A glycine on an exposed strand of the target, a PqqD family protein from Pleurocapsales, offered its backbone for hydrogen bonding beside a hydrophobic patch between helices. A nanobody was modelled across both features. None of the binders described here was made or assayed, so every structure and binding effect is a prediction.

Target: MSIKITTNQSTTYKISQNHLYSEIADEAVILDLESGVYYGLNSVGVDIWQWLQQPQTKEKLLDLILEEYEVTPEQAEQDLQSILREMQAAKLLEVSEEEILN

Starting nanobody: QLQLVESGGGLVQPGGSLRLSCEASGFTISDYDMGWYRQAPGKQRELVAFIYIFYRTTYADSVKGRFTISRDNAKNTVYLQMNSLRPEDTAIYYCAAEDLLSHPYPSYWGKGTPVTVSS

Structure prediction before any mutation:
Amino acid sequence: MSIKITTNQSTTYKISQNHLYSEIADEAVILDLESGVYYGLNSVGVDIWQWLQQPQTKEKLLDLILEEYEVTPEQAEQDLQSILREMQAAKLLEVSEEEILN
Amino acid sequence: QLQLVESGGGLVQPGGSLRLSCEASGFTISDYDMGWYRQAPGKQRELVAFIYIFYRTTYADSVKGRFTISRDNAKNTVYLQMNSLRPEDTAIYYCAAEDLLSHPYPSYWGKGTPVTVSS
Repeated sequence: MSIKITTNQSTTYKISQNHLYSEIADEAVILDLESGVYYGLNSVGVDIWQWLQQPQTKEKLLDLILEEYEVTPEQAEQDLQSILREMQAAKLLEVSEEEILN
Repeated sequence: QLQLVESGGGLVQPGGSLRLSCEASGFTISDYDMGWYRQAPGKQRELVAFIYIFYRTTYADSVKGRFTISRDNAKNTVYLQMNSLRPEDTAIYYCAAEDLLSHPYPSYWGKGTPVTVSS
């Protein structure tokens, strides 16, 4: 009997490496080293930033949000899409297709 | 055009209640953290209540337990329920929308709605 290893390709998100990050209390400032643009994060943004220090799927990020915040899954997914879209447009994210071994 | 329009302000006696509304047009509040600020005559504008895209809320110490911020993204509207009002709550109340990467600077401000708490 052979054991079949299935692979799934899933989009992962991770903070890019071209930034300086400085956190004071539960807020942060980010300097984009390439453009020289500053960004500011409140406590929600800091949570997302910290989770994205490691590659994360959208599904895993959604689980983290639902554990941390009192929102419905539908609302959390919509809000997560908005955050990821904005961070990607600001070039704060690396987006990859990774194979996930089951 | 992109607008925030507050309503619901007015004159109320101490101990009374008011519900402020802030409706956005030209953009969708679901992409923003939302806040209520107030400015009394001769004072700096101060944050009163803040509601994040994941519905976490924070309040100024002076209003905790009396004020409640909420959002209804389907109606593109943010609310401030103000209970147990005091004369020191007298101010112009402003709604503001903060881009997720522009903290602490709001991207949009309303024109304000005046609230007067007086006998």

Residues are numbered sequentially along each chain, not by an antibody scheme. In the starting design, the first lead, CDR3 paired backbone to backbone with that glycine, Gly40, while Phe54 of CDR2 lay among the target's Val44, Ile48, Ile65, Tyr69 and Ile83.

The first mutant had tyrosine in place of His103, a CDR3 residue that hydrogen-bonded to the target's Glu27 and Gly40 and rested against Leu41 and Asn42. Predicted affinity fell sharply. No reliable binding pose emerged, perhaps because the larger ring fitted poorly beside the strand.

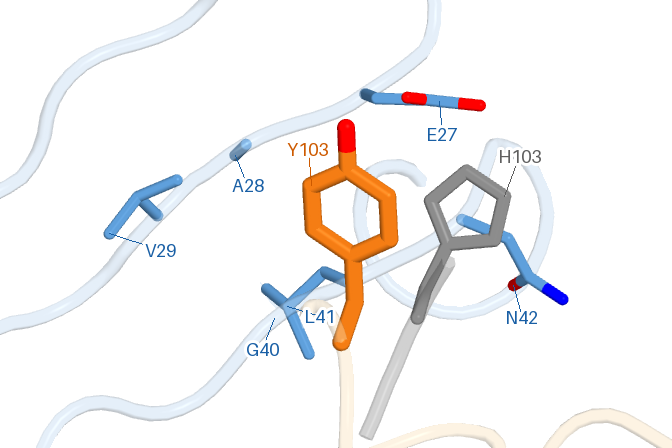
Tyrosine (orange) in place of His103 (gray), with target residues including Glu27, Gly40 and Asn42 in blue. These views use one predicted model apiece and draw its polar contacts as dashes; only those that persist from model to model count as bonds in the text.

In CDR1 came tryptophan in place of Asp31, which hydrogen-bonded to the target's Ser82. This mutant came out far behind in the prediction. The indole lay against Ser82 and Ile83, apparently a poor exchange for a polar bond on the helix surface.

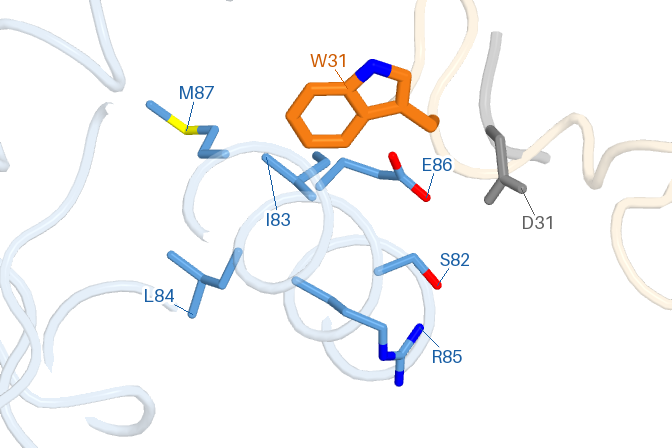
Tryptophan in place of Asp31, beside target residues Ser82 to Met87.

Next was tyrosine in place of Leu101, a CDR3 residue that touched the target's Tyr39, Glu86 and Leu92 and bonded to the Gly40 backbone. Predicted affinity dropped steeply. The nanobody could not be placed with confidence; extra bulk may have disturbed the backbone pairing.

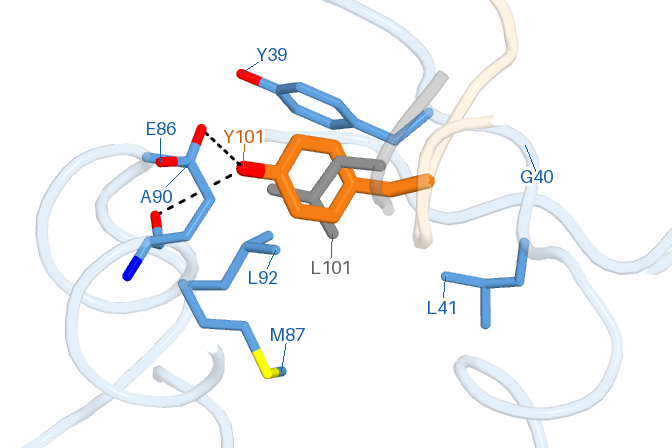
Tyrosine in place of Leu101, near the target's Tyr39, Gly40, Glu86 and Leu92.

Glutamate in place of Ser102 altered a CDR3 residue that only grazed the target's Gly40. The prediction put this mutant far behind the current lead. Its pose was uncertain, and repulsion from the target's nearby Glu27 is one possible cause.

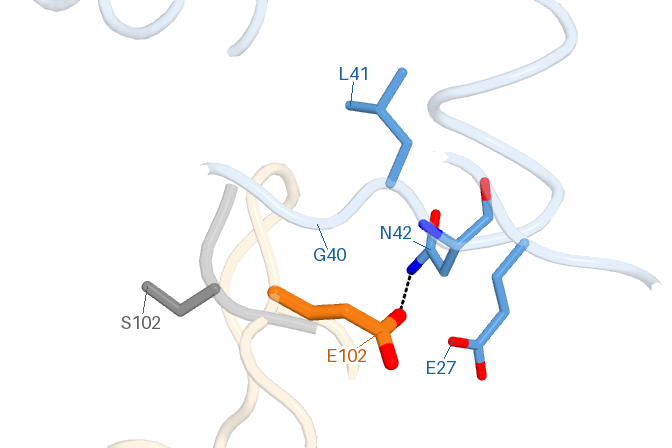
Glutamate in place of Ser102, with the target's Glu27 and Gly40 to Asn42.

Phenylalanine in place of Leu100 enlarged a CDR3 side chain that touched the target's Ile83. Predicted affinity rose, and this mutant became the current lead. The ring reached the target's Gly45, Ile48 and Met87 as well as Ile83, probably filling the hydrophobic patch more fully. The binder's Phe54 also gained a backbone hydrogen bond to the target's Asp79.

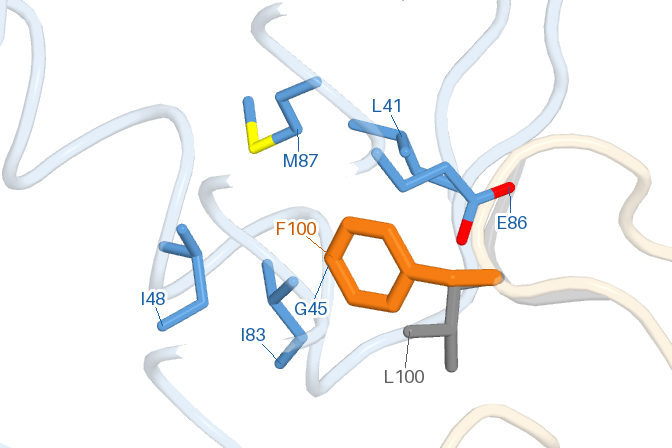
Phenylalanine in place of Leu100, among the target's Gly45, Ile48, Ile83 and Met87.

On this background, tyrosine was again put in place of His103, which still contacted the target's Glu27 and Gly40 to Asn42. The mutant came out behind in the prediction. Tyrosine kept the hydrogen bonds and lost only the close packing against Gly40, suggesting that the smaller ring fitted the strand better.

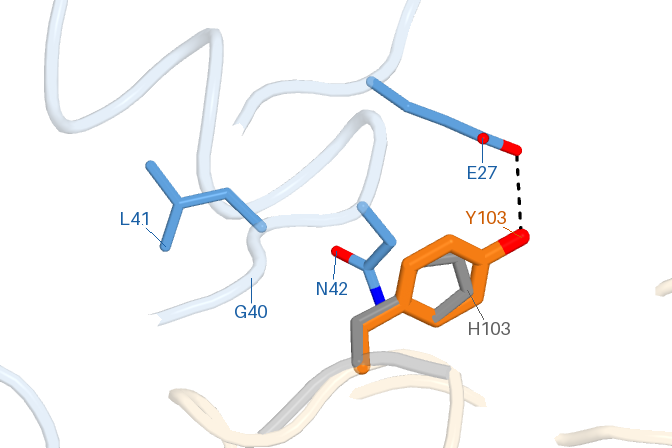
Tyrosine in place of His103, beside the target's Glu27, Gly40, Leu41 and Asn42.

Another mutant carried tryptophan in place of Arg56, a CDR2 residue that formed a salt bridge with the target's Glu68 and leaned on Tyr69. A large fall in predicted affinity followed. No dependable pose was found, so a rigid, uncharged indole may be unsuited to this polar rim.

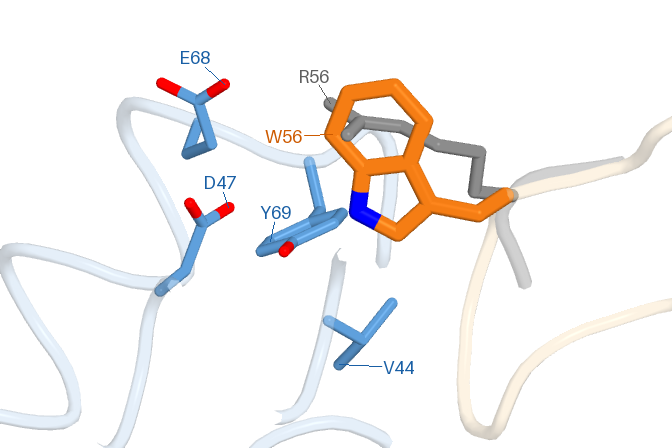
Tryptophan in place of Arg56, laid onto the earlier pose near the target's Glu68 and Tyr69.

Tyrosine in place of Leu101 was then repeated with Phe100 present, the leucine still lying against the target's Tyr39, Glu86 and Leu92. Again it came out far behind in the prediction. The pose remained unresolved, implying that the neighbouring mutation had made no room for it.

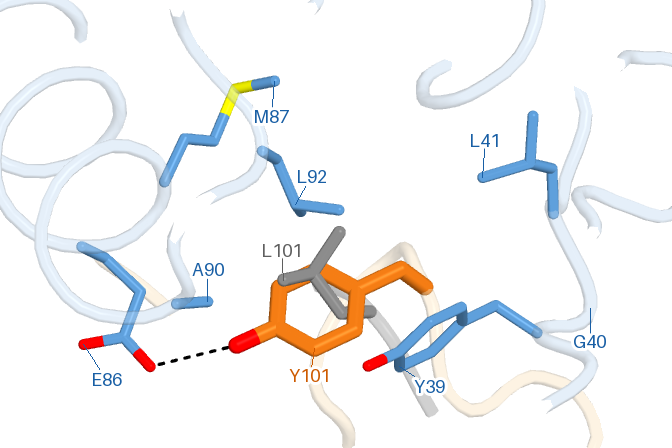
Tyrosine in place of Leu101, with the target's Tyr39, Glu86, Met87 and Leu92.

Aspartate in place of Leu101 brought a small, charged side chain to those same contacts. Predicted affinity fell heavily, and no convincing complex formed in the model. A carboxylate would probably be costly to bury among hydrophobic groups and near the target's Glu86.

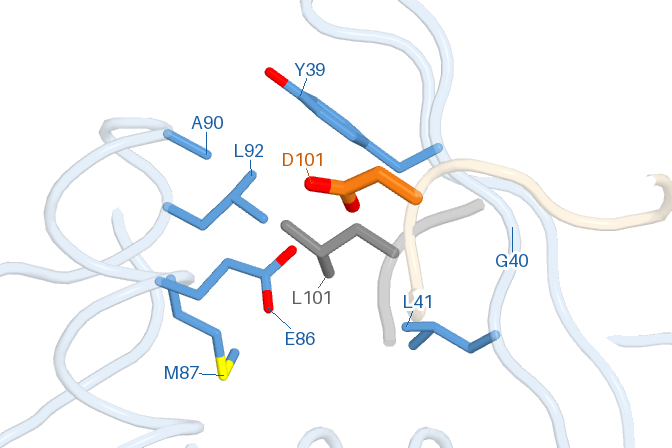
Aspartate in place of Leu101, laid onto the earlier pose among the target's Tyr39, Glu86 and Leu92.

Lysine in place of Arg56 kept the positive charge of the residue that met the target's Glu68 and Tyr69. This mutant came out ahead in the prediction and became the current lead. Lysine gave up the salt bridge, hydrogen-bonded to the target's Ser43 and touched Val44 and Tyr69. Elsewhere, the binder's Asp31 and framework Arg71 gained salt bridges to the target's Arg85 and Asp79, respectively, while its Phe54 and Phe100 lost some hydrophobic contact. The benefit may therefore reflect a resettling of the whole interface.

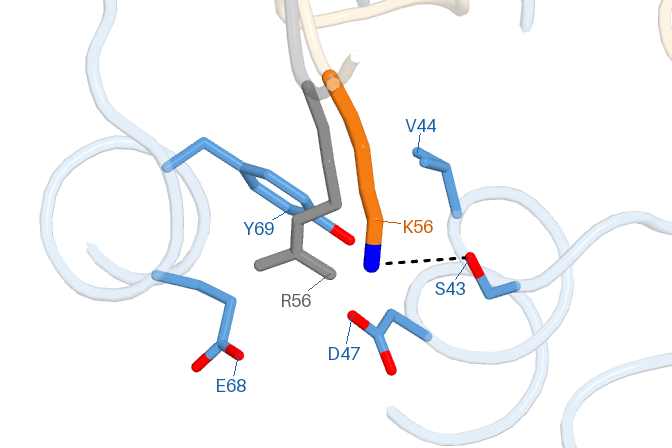
Lysine in place of Arg56, with the target's Ser43, Val44, Glu68 and Tyr69.

Phenylalanine in place of Tyr52 removed the hydroxyl from a CDR2 ring resting on the target's Asn42 and Val44. Predicted affinity held about level, and the lead kept its tyrosine. The same contacts persisted, suggesting that the ring did the work.

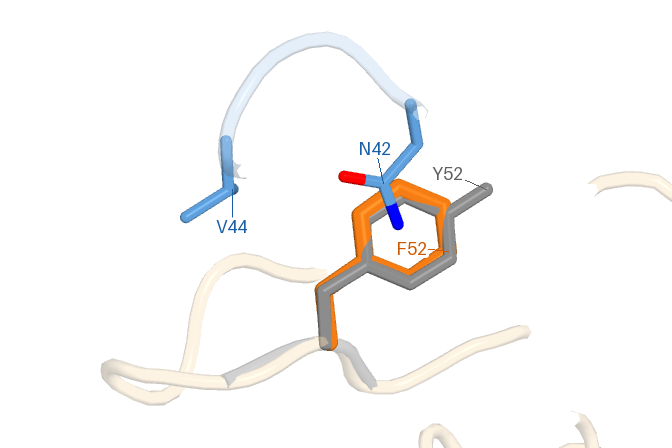
Phenylalanine in place of Tyr52, beside the target's Asn42 and Val44.

A double mutant combined asparagine in place of Asp31 with histidine in place of Phe100. The aspartate had bonded to the target's Ser82 and Arg85, and the phenylalanine had touched Ser82, Ile83 and Glu86. The prediction was essentially unchanged, and neither mutation was retained. Asn31 made only glancing contact, whereas His100 kept the packing and added hydrogen bonds to Ser82 and Glu86. A loss and a gain may have cancelled.

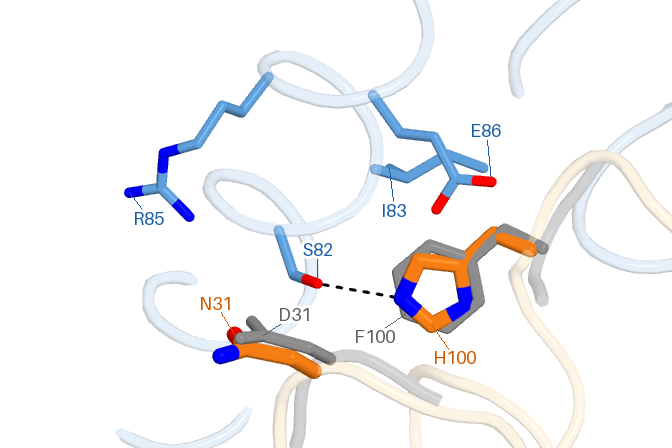
Asparagine in place of Asp31 and histidine in place of Phe100, with the target's Ser82, Ile83, Arg85 and Glu86.

Arginine in place of Asp99 reversed a negative charge in CDR3 that lay close to the target's Glu86. Predicted affinity fell far below that of the current lead. Arginine did form a salt bridge with Glu86, but the binder's Arg71 lost its bridge to Asp79, Ile53 left the target's Val44, and Phe100 shifted. The local attraction seemingly came at the expense of the wider fit.

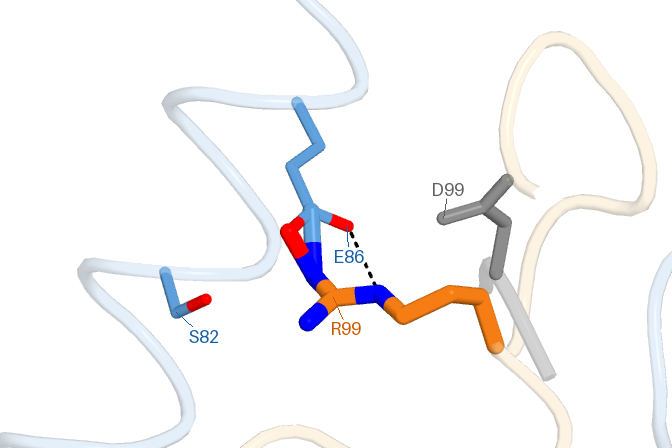
Arginine in place of Asp99, near the target's Ser82 and Glu86.

Leucine in place of Ile53, in CDR2, came together with leucine in place of Phe100. The isoleucine had touched the target's Val44, Asp79 and Ile83, and the phenylalanine its Ser82, Ile83 and Glu86. The pair came out ahead in the prediction and was carried forward. Leu53 kept all but the Val44 contact, Leu100 met the same residues as the ring had, and the binder's Asp99 no longer lay close to Glu86. Relief of that repulsion may have helped, but neither mutation can be credited alone.

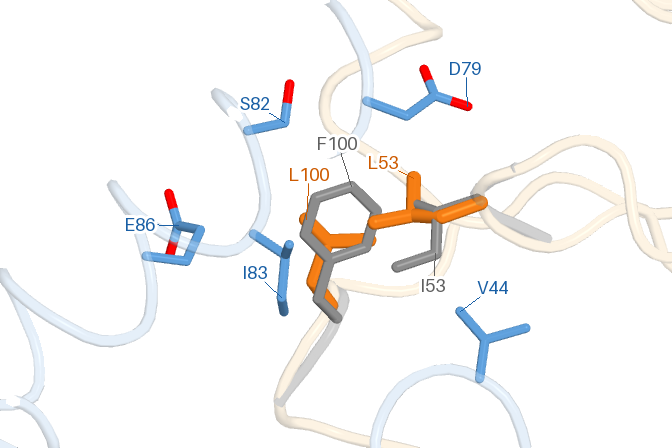
Leucine in place of both Ile53 and Phe100, with the target's Val44, Asp79, Ile83 and Glu86.

Histidine in place of Asp31 was paired with tryptophan in place of Leu100. The aspartate had bonded to the target's Ser82 and Arg85, while the leucine lay along Ser82, Ile83 and Glu86. Predicted affinity fell greatly. Trp100 reached into the hydrophobic patch, but His31 merely touched Ser82 and Glu86, and the binder's Ser30 lost its hold on the target's Gln78. Lost polar bonds may have outweighed the added burial, though the mutations were not separated.

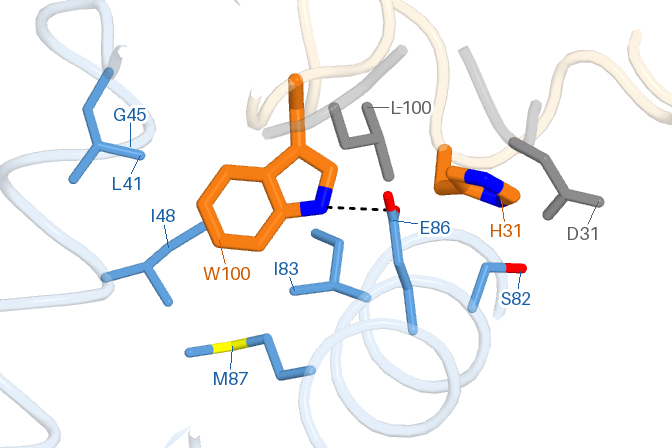
Histidine in place of Asp31 and tryptophan in place of Leu100, near the target's Ile48, Ser82, Ile83, Glu86 and Met87.

Methionine in place of His103 substituted a flexible chain for the ring that bonded to the target's Glu27 and touched Leu41 and Asn42. The mutant came out behind in the prediction. Methionine only brushed the target's Val29 and Gly40, and the loss of side-chain and backbone hydrogen bonds was the likely cost.

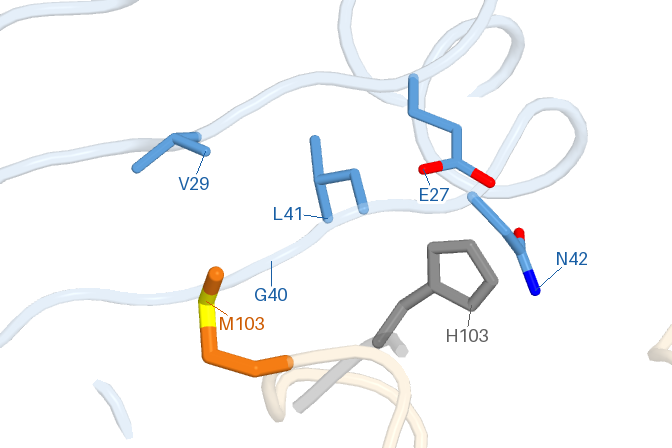
Methionine in place of His103, with the target's Glu27, Val29 and Gly40 to Asn42.

Glutamine in place of His103 presented a polar amide to the same partners. Predicted affinity fell here too. Glutamine scarcely reached the target's Tyr38 and Tyr39 and kept none of histidine's bonds, so polarity alone appeared insufficient.

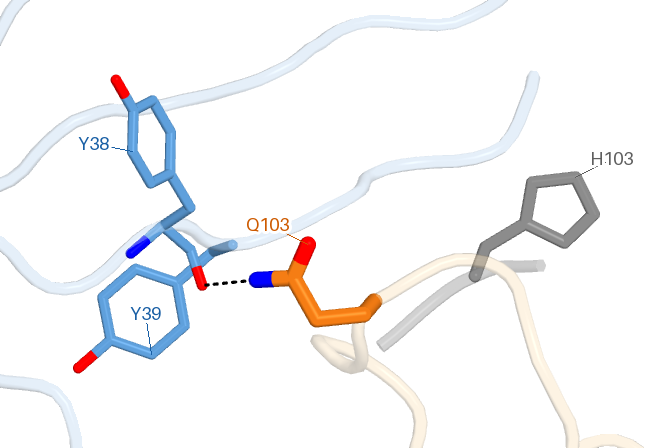
Glutamine in place of His103, with the earlier binder laid onto the new pose near the target's Tyr38 and Tyr39.

The best design overall had leucine in place of Ile53 and lysine in place of Arg56, with position 100 back at its original leucine. It came out far ahead of the start in the prediction, with a confidently modelled interface.

Final nanobody: QLQLVESGGGLVQPGGSLRLSCEASGFTISDYDMGWYRQAPGKQRELVAFIYLFYKTTYADSVKGRFTISRDNAKNTVYLQMNSLRPEDTAIYYCAAEDLLSHPYPSYWGKGTPVTVSS

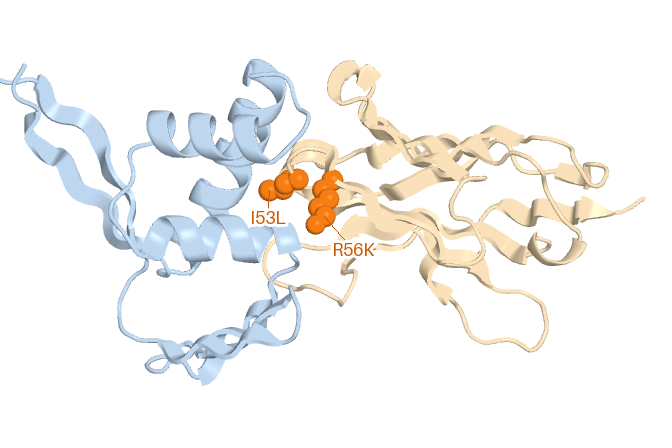
The final complex, with the target pale blue, the binder pale orange and side chains that differ from the start as orange spheres.

Against this target, the predictions favor a binder whose CDR3 pairs with the Gly40 backbone, with leucine at 101 and a histidine at 103 that reaches the target's Glu27. In CDR2 they favor an aromatic ring at 52 and lysine at 56, around a Phe54 that was never varied but occupied the hydrophobic patch. Positions 53 and 100 suit moderately sized hydrophobic side chains against the target's Ile83: phenylalanine at 100 helped in one setting, but the best design had leucine at both. Around this core, the modelled interface uses salt bridges from the binder's Asp31 and Arg71 to the target's Arg85 and Asp79. The predictions disfavor bulky rings at 31 or 56, tyrosine or aspartate at 101, glutamate at 102, every replacement tried at 103, and arginine at 99, however attractive its local salt bridge looks.